# Mutating a nanobody against 7,8-dihydroneopterin aldolase

The target is 7,8-dihydroneopterin aldolase from Bacteroidales.

Target sequence: MTTTIEINRLRLYAFHGVLPREREVGNEFEVTLHLECDMTEAMTCDRLDGTVSYADVIELVKAEMAVPSQLLEHVAWRIKSAVERDLPKVTGGYIKVAKLRPPVTAQLESAAVTLKWNNNG

Starting nanobody, numbered sequentially along the chain: EVQLVESGGGLVQAGGSLRLSCAASGFTFSDHWMGWYRQAPGKQRVVVASITTKGRTVYPDSVKGRFTISRDNAKNTVYLQMNSLKPEDTAVYYCAKDTIEDGVWRPHWGQGTQVTVSS

Folding the sequences together gives this model.
Amino acid sequence: MTTTIEINRLRLYAFHGVLPREREVGNEFEVTLHLECDMTEAMTCDRLDGTVSYADVIELVKAEMAVPSQLLEHVAWRIKSAVERDLPKVTGGYIKVAKLRPPVTAQLESAAVTLKWNNNG
Amino acid sequence: EVQLVESGGGLVQAGGSLRLSCAASGFTFSDHWMGWYRQAPGKQRVVVASITTKGRTVYPDSVKGRFTISRDNAKNTVYLQMNSLKPEDTAVYYCAKDTIEDGVWRPHWGQGTQVTVSS
């Protein structure tokens, strides 16, 4: 049995992008995470209640988003790598990084990359 | 008023090391994220290290493994240890107080310290 930690649509201003002006001016982003822990590891996540595990995930995401990358895929990978480093009890999940109102000639709310993984090894 | 004073810059040969220090005053240091940024001539100021209130550190790929940010909350000081320096690391380095925890980007900057890496 697994538990899921969900961070839904965390709104952040950041400077990711392939275009130089995106890295200069920045864009608004939304980050969504669903992180899975097995039943044994749910107690370990709760053992961080003195520091609130949701708060630690949010801090991790904010920290990685503060350092720009060109590709949203790389941003998502960096966040996953940080989760693996700092929250080793997480067994899988997904991370969605959305750039709001991207600089394209289409009328759309966002363009996003979703990274899904499972580390049952 | 917020004051950030950088020191420790200088001229160093490629492959060498420098340790930068930033003395902070005018705010509750332990409550704020701190960072180091650099600006090469004609370039934008870019982040090279960030440290949260809980000590989490983040680096861009260009310096990861070579640079280490740390903080001493008792001395209101943030440090940047720079190892294996390259000529492309030549820049003015700035200490920064970041407040992005609330989704608002409001960095305060020091005056900067010059780092020059000769080949």
């Amino acid at each position: 049995m697994t538990t899921t930690i969900e961070i839904n649509r965390l709104r952040l201003y950041a400077f990711h992008g392939v275009l130089p002006r995106e890295r200069e001016v920045g864009n608004e982003f939304e980050v969504t995470l669903h992180l899975e822990c097995d039943m044994t590891e749910a107690m370990t996540c709760d053992r961080l209640d003195g520091t609130v595990s949701y708060a630690d995930v949010i801090e991790l995401v904010k920290a990685e988003m503060a350092v720009p990358s060109q590709l949203l895929e790389h941003v998502a990978w960096r966040i996953k790598s940080a989760v693996e480093r700092d929250l080793p009890k997480v067994t899988g999940g997904y991370i969605k990084v959305a750039k709001l109102r991207p600089p394209v000639t289409a009328q759309l709310e966002s363009a996003a990359v979703t990274l899904k993984w499972n580390n049952n090894g | 008023e917020v004051q950030l004073v950088e020191s420790g810059g200088g001229l160093v040969q490629a492959g060498g090391s420098l340790r930068l220090s930033c003395a902070a005053s005018g705010f509750t240091f332990s409550d704020h994220w701190m960072g180091w940024y650099r600006q090469a001539p004609g370039k934008q100021r870019v982040v090279v290290a960030s440290i949260t209130t809980k000590g989490r550190t983040v680096y861009p790929d260009s310096v990861k493994g070579r640079f280490t940010i740390s903080r001493d909350n008792a001395k209101n000081t943030v440090y940047l240890q720079m190892n294996s320096l390259k000529p492309e690391d030549t820049a003015v380095y700035y200490c920064a107080k970041d407040t992005i925890e609330d989704g608002v980007w409001r960095p305060h900057w020091g005056q900067g310290t010059q780092v020059t890496v000769s080949s």

Every structure and binding outcome here comes from computation rather than experiment.

## The CDR3 and CDR2 loops

The binder's Arg106, in CDR3, has no lasting contact with the target. What does R106Y do?

Computed binding goes up, and this design becomes the parent, the best so far and the basis for further mutations. Tyr106 rests against target Tyr13, which plausibly suits its hydroxyl-bearing ring. The nanobody also shifts: Thr52 and Arg56 give up polar bonds to target Glu59, Thr53 gains a backbone hydrogen bond to it, and Lys54 moves to target Asp56.

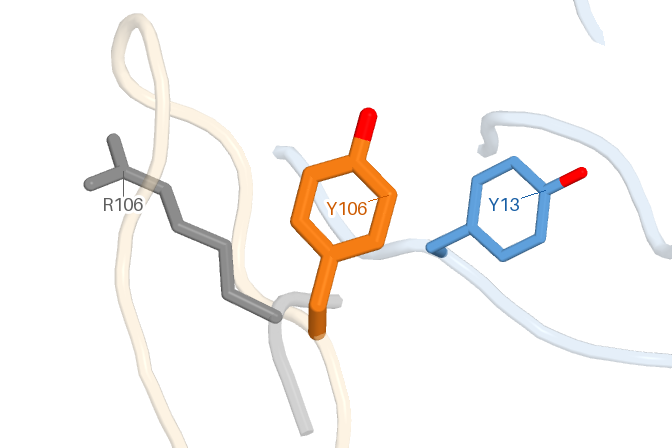
R106Y beside target Tyr13, with the old binder laid onto the new pose, the old side chain gray, the new one orange and the target blue. Here and below, any dashes link polar atoms that lie close in one sampled model; the description keeps to bonds found in a majority of the models.

In CDR2, Thr53 has that bond to target Glu59, while Val104 in CDR3 nestles among target Arg11, Leu12, Tyr13 and Glu28. How do T53K and V104Y fare together?

Predicted binding is much weaker, so the parent stays. The variant cannot be placed reliably. Tyrosine may be too bulky for the valine's niche, but either mutation could be responsible.

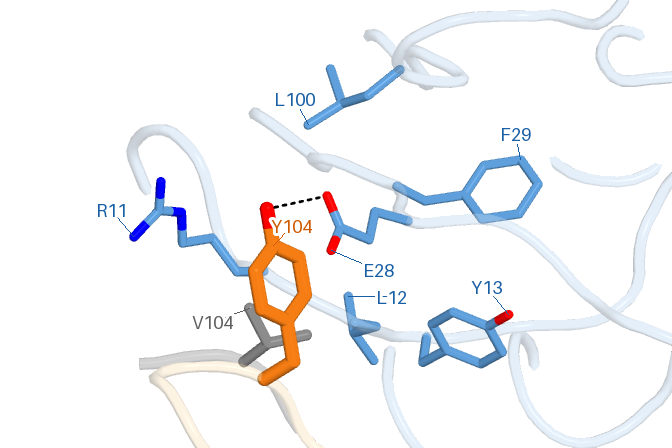
V104Y among target Arg11, Leu12, Tyr13 and Glu28.

CDR2's Thr52 touches target Glu59, and its Arg56 forms salt bridges with target Glu64 and Asp86, despite the target's nearby Arg85. What follows from T52I with R56L?

The modelled interaction gets weaker, and both are dropped. No dependable pose emerges. Leucine cannot form salt bridges, a likely cost, though the larger isoleucine may contribute.

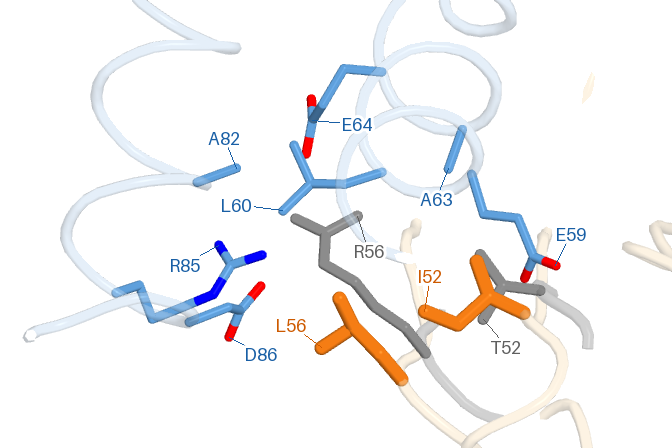
R56L and T52I near target Glu59, Glu64, Arg85 and Asp86.

Ser50 in CDR2 grazes target Ala63, and Asp102 in CDR3 has a backbone hydrogen bond to target Arg11. What happens with S50G and D102F?

Predicted binding is essentially unchanged, and the parent is kept. Neither new residue holds a contact. The binder shifts, with Thr52, Lys54 and Arg56 returning to their starting interactions with target Glu59, so gains may offset losses.

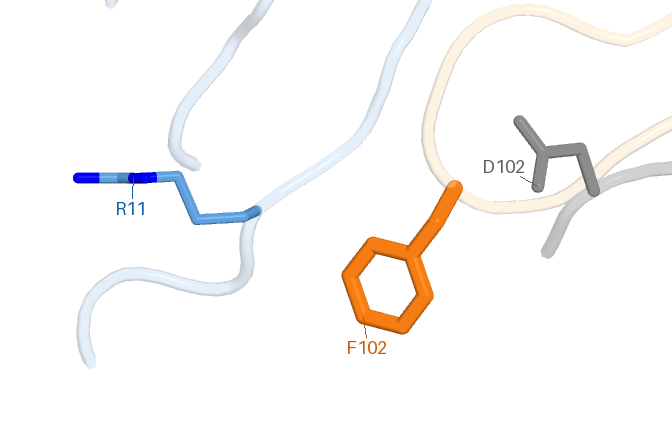
D102F near target Arg11, with the old binder laid onto the new pose.

CDR2's Lys54 forms a salt bridge with target Asp56, and CDR3's Tyr106 lies against target Tyr13. What is the effect of K54H plus Y106T?

Computed binding goes down sharply, and the pair is discarded. The pose is uncertain. Histidine is mostly uncharged and threonine has no ring, so both patches may suffer at once.

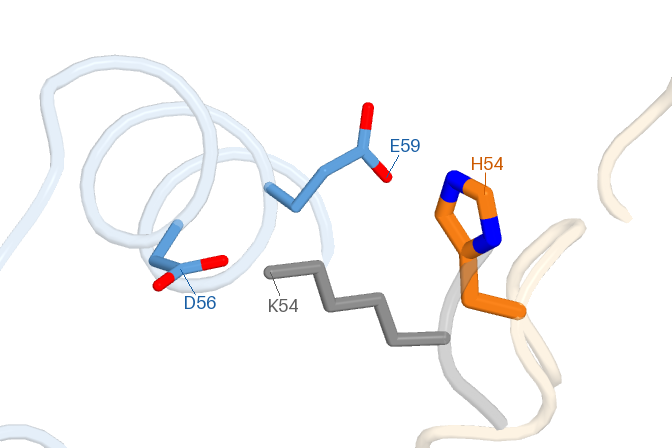
K54H beside target Asp56 and Glu59.

## CDR3 and the target's strand

The binder's Ile100 makes no persistent contact with the target. How does I100L compare?

Predicted binding stays about level, so isoleucine remains. Leu100 is equally uninvolved, which probably explains the result, although binder Asp98 now leans on target Lys62.

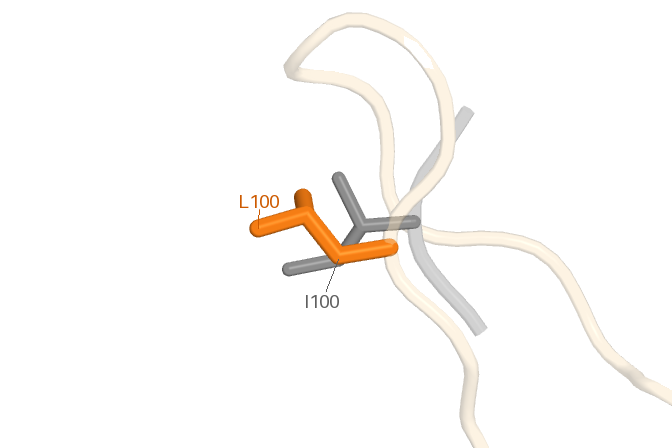
I100L, with no target residue close enough to draw.

Binder Val104 fills its niche by target Tyr13. Its neighbor Trp105 forms backbone-to-backbone hydrogen bonds with target Arg11 and Tyr13 and lies against Leu12 and Lys62. What comes of V104D with W105N?

The pair is predicted to diminish binding and is set aside. Without a trustworthy pose, the new contacts are unknown. Small polar side chains probably replace this hydrophobic packing poorly.

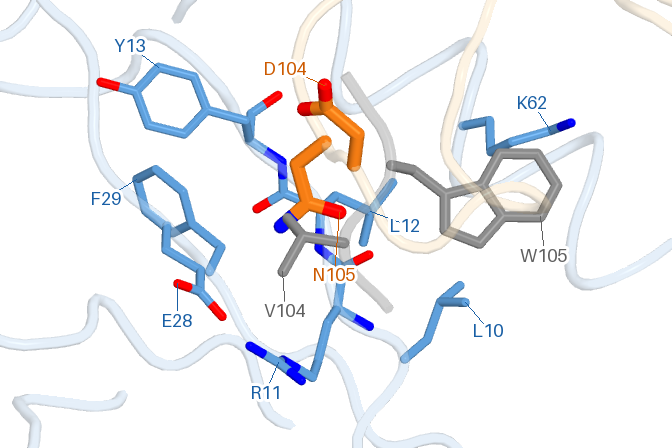
W105N and V104D near target Arg11, Leu12, Tyr13 and Lys62, with the variant laid onto the parent's pose.

Suppose only binder Trp105 changes, at its site against target Leu12 and Lys62. What does W105M give?

Predicted binding is reduced, and tryptophan stays. Again the binder's placement is unclear. Methionine is hydrophobic and has the same backbone groups, which suggests that the broad indole ring itself helps hold CDR3 against the strand.

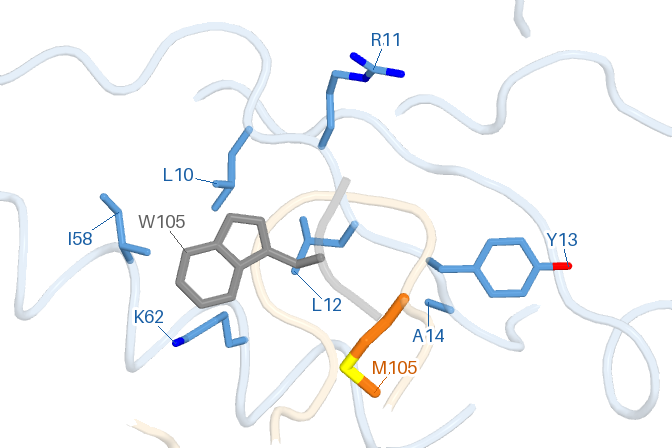
W105M near target Leu12, Tyr13, Ile58 and Lys62, with the variant laid onto the parent's pose.

## Around target Glu59 and Tyr13

Binder Thr53 has its backbone hydrogen bond to target Glu59. Asp98, in CDR3, forms a salt bridge with target Lys62 but sits near the like charge of Glu59. Where do T53N and D98G lead?

The modelled interaction gets much stronger, and both mutations enter the parent. Asn53 lies against Glu59, Gly98 has no regular contact, and binder Ser50 gains a hydrogen bond to the backbone of target Ala63. Relieving repulsion may outweigh the lost salt bridge, but this round cannot divide the credit.

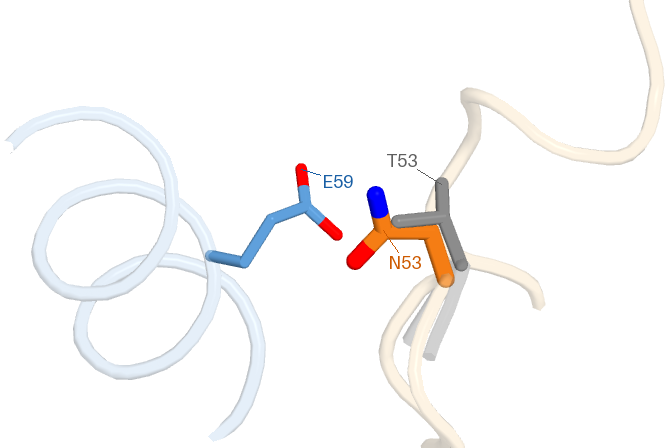
T53N beside target Glu59.

Binder Tyr106 still rests on target Tyr13. What if Y106F removes just its hydroxyl?

Predicted binding is far weaker, so tyrosine is retained. Phe106 fails to keep a stable target contact. A ring alone appears insufficient, and the hydroxyl may help position it, though no hydrogen bond is evident to explain so large an effect.

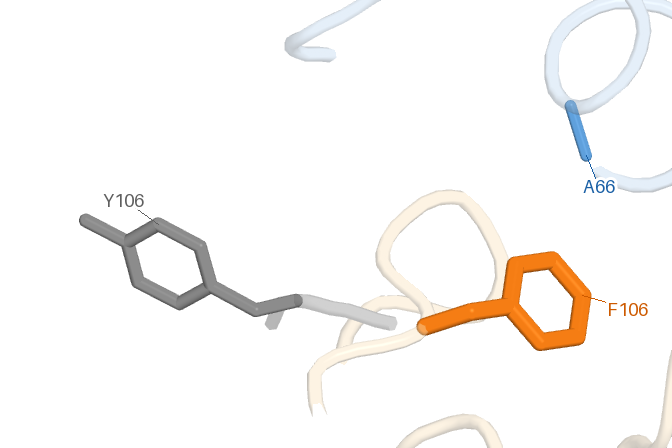
Y106F with target Ala66, the old binder laid onto the new pose.

Thr52 in CDR2 presses against target Glu59. How does the design respond to T52A?

This mutation is predicted to boost binding, and it joins the parent. Ala52 only brushes target Glu59, Leu60 and Ala63. Binder Asn53 gains a hydrogen bond to target Asp56, while Lys54 loses its salt bridge there. The smaller side chain may let the loop settle more favorably on the helix.

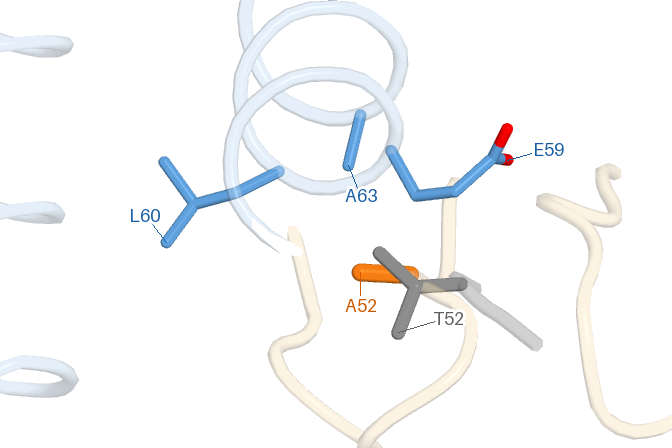
T52A beside target Glu59, Leu60 and Ala63.

## CDR2 along the target's helix

The binder's Val58 sits against target Ala63, Glu64 and Val67. What results from V58Y?

Computed binding goes down steeply, leaving the parent in place. Tyr58 keeps Ala63 and Glu64 but loses Val67. The nanobody moves, and despite new contacts elsewhere, Trp33 in CDR1 loses its backbone hydrogen bond to target Glu59 and its packing with Lys62 and Ala63. The large ring probably pushes the binder out of position.

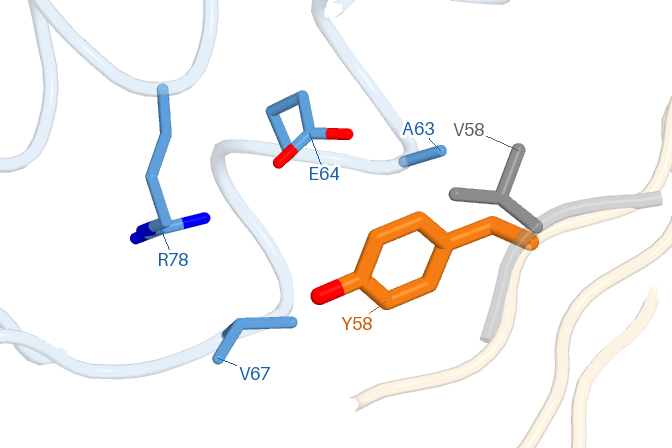
V58Y near target Ala63, Glu64, Val67 and Arg78, with the old binder laid onto the new pose.

Binder Asn53 hydrogen-bonds to target Asp56 and touches Glu59, while Tyr106 meets target Tyr13. What do N53K and Y106I do together?

Predicted binding is greatly reduced, and neither is kept. Lys53 still touches Glu59 and Ile106 still meets Tyr13, but the hydrogen bond to Asp56 disappears. Binder Lys54 regains its salt bridge, while Trp33 loses its Glu59 bond and Lys62 contact. A disturbed fit on the helix may matter, as may the loss of tyrosine.

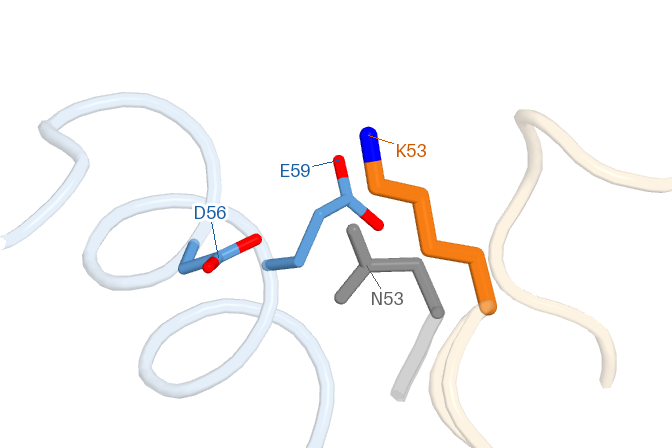
N53K beside target Asp56 and Glu59.

With binder Asn53 bonded to target Asp56 and touching Glu59, what happens when N53T restores the starting residue?

The modelled interaction gets far weaker, so asparagine stays. Thr53 scarcely reaches Glu59, and binder Trp33 loses its interactions with target Glu59, Lys62 and Ala63, although the Lys54 salt bridge returns. This isolates the value of Asn53 in the current parent, where its amide probably helps seat the loop by reaching Asp56.

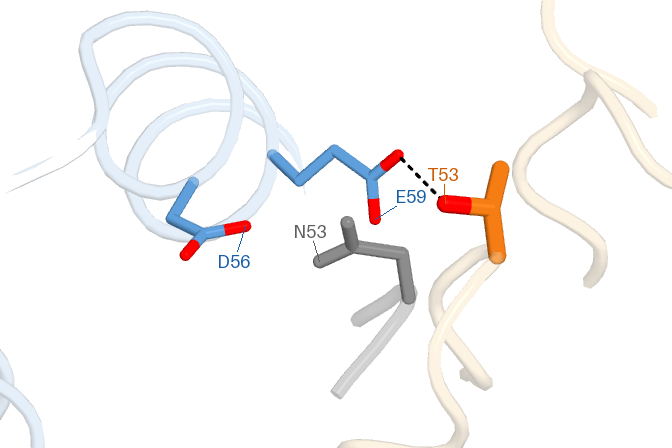
N53T beside target Asp56 and Glu59.

Binder Val58 contacts target Ala63, Glu64 and Val67, and Val104 contacts target Arg11, Leu12, Tyr13 and Glu28. How does V58N with V104D turn out?

Together they are predicted to diminish binding severely, and the parent stands. No convincing pose is found. Burying polar groups at these valine sites would probably be costly, though the two effects cannot be separated.

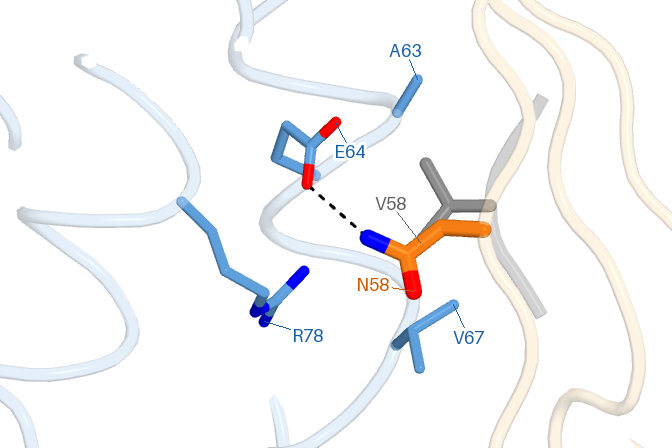
V58N near target Ala63, Glu64, Val67 and Arg78.

In the parent, Lys54 touches target Asp56 without a salt bridge. What does K54R bring?

Computed binding holds roughly steady, and lysine remains. Arg54 both touches Asp56 and forms a salt bridge with it. That pairing seems to add little, perhaps because water competes for both charges.

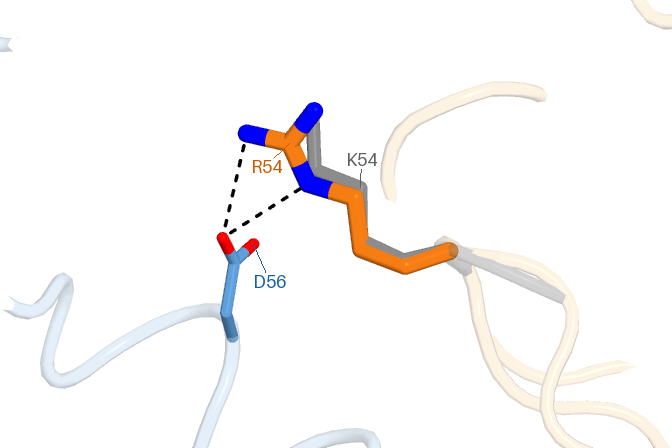
K54R beside target Asp56.

## The whole interface

The best design carries T52A, T53N, D98G and R106Y. Its predicted binding is much stronger than the starting nanobody's, and its interface is modelled with confidence.

Final sequence: EVQLVESGGGLVQAGGSLRLSCAASGFTFSDHWMGWYRQAPGKQRVVVASIANKGRTVYPDSVKGRFTISRDNAKNTVYLQMNSLKPEDTAVYYCAKGTIEDGVWYPHWGQGTQVTVSS

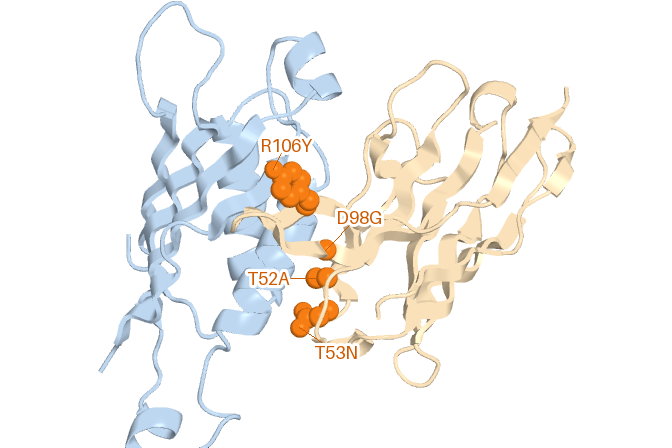
The final complex, with the target pale blue, the binder pale orange and side chains that differ from the start as orange spheres.

At the target's strand from Arg11 to Tyr13, the predictions favor a CDR3 that pairs with the backbone and supplies a compact hydrophobic Val104, a broad Trp105 and a Tyr106 complete with its hydroxyl.

Along the target's helix, they favor a small Ala52, a hydrogen-bonding Asn53 and a modestly sized Val58 on the binder. Trp33 stays against target Lys62 and Ala63, and Arg56 pairs with target Glu64 and Asp86. The cases for binder Arg56, Gly98 and Val104 are less certain, since each changes only alongside another residue.

Binder positions 50, 100 and 102 tolerate the mutations tried, and position 54 accepts lysine or arginine. The predictions argue against bulky or polar replacements for Val58 and Val104, against giving up Asn53, Trp105 or Tyr106, and against gaining a salt bridge at the expense of Trp33's fit on the helix.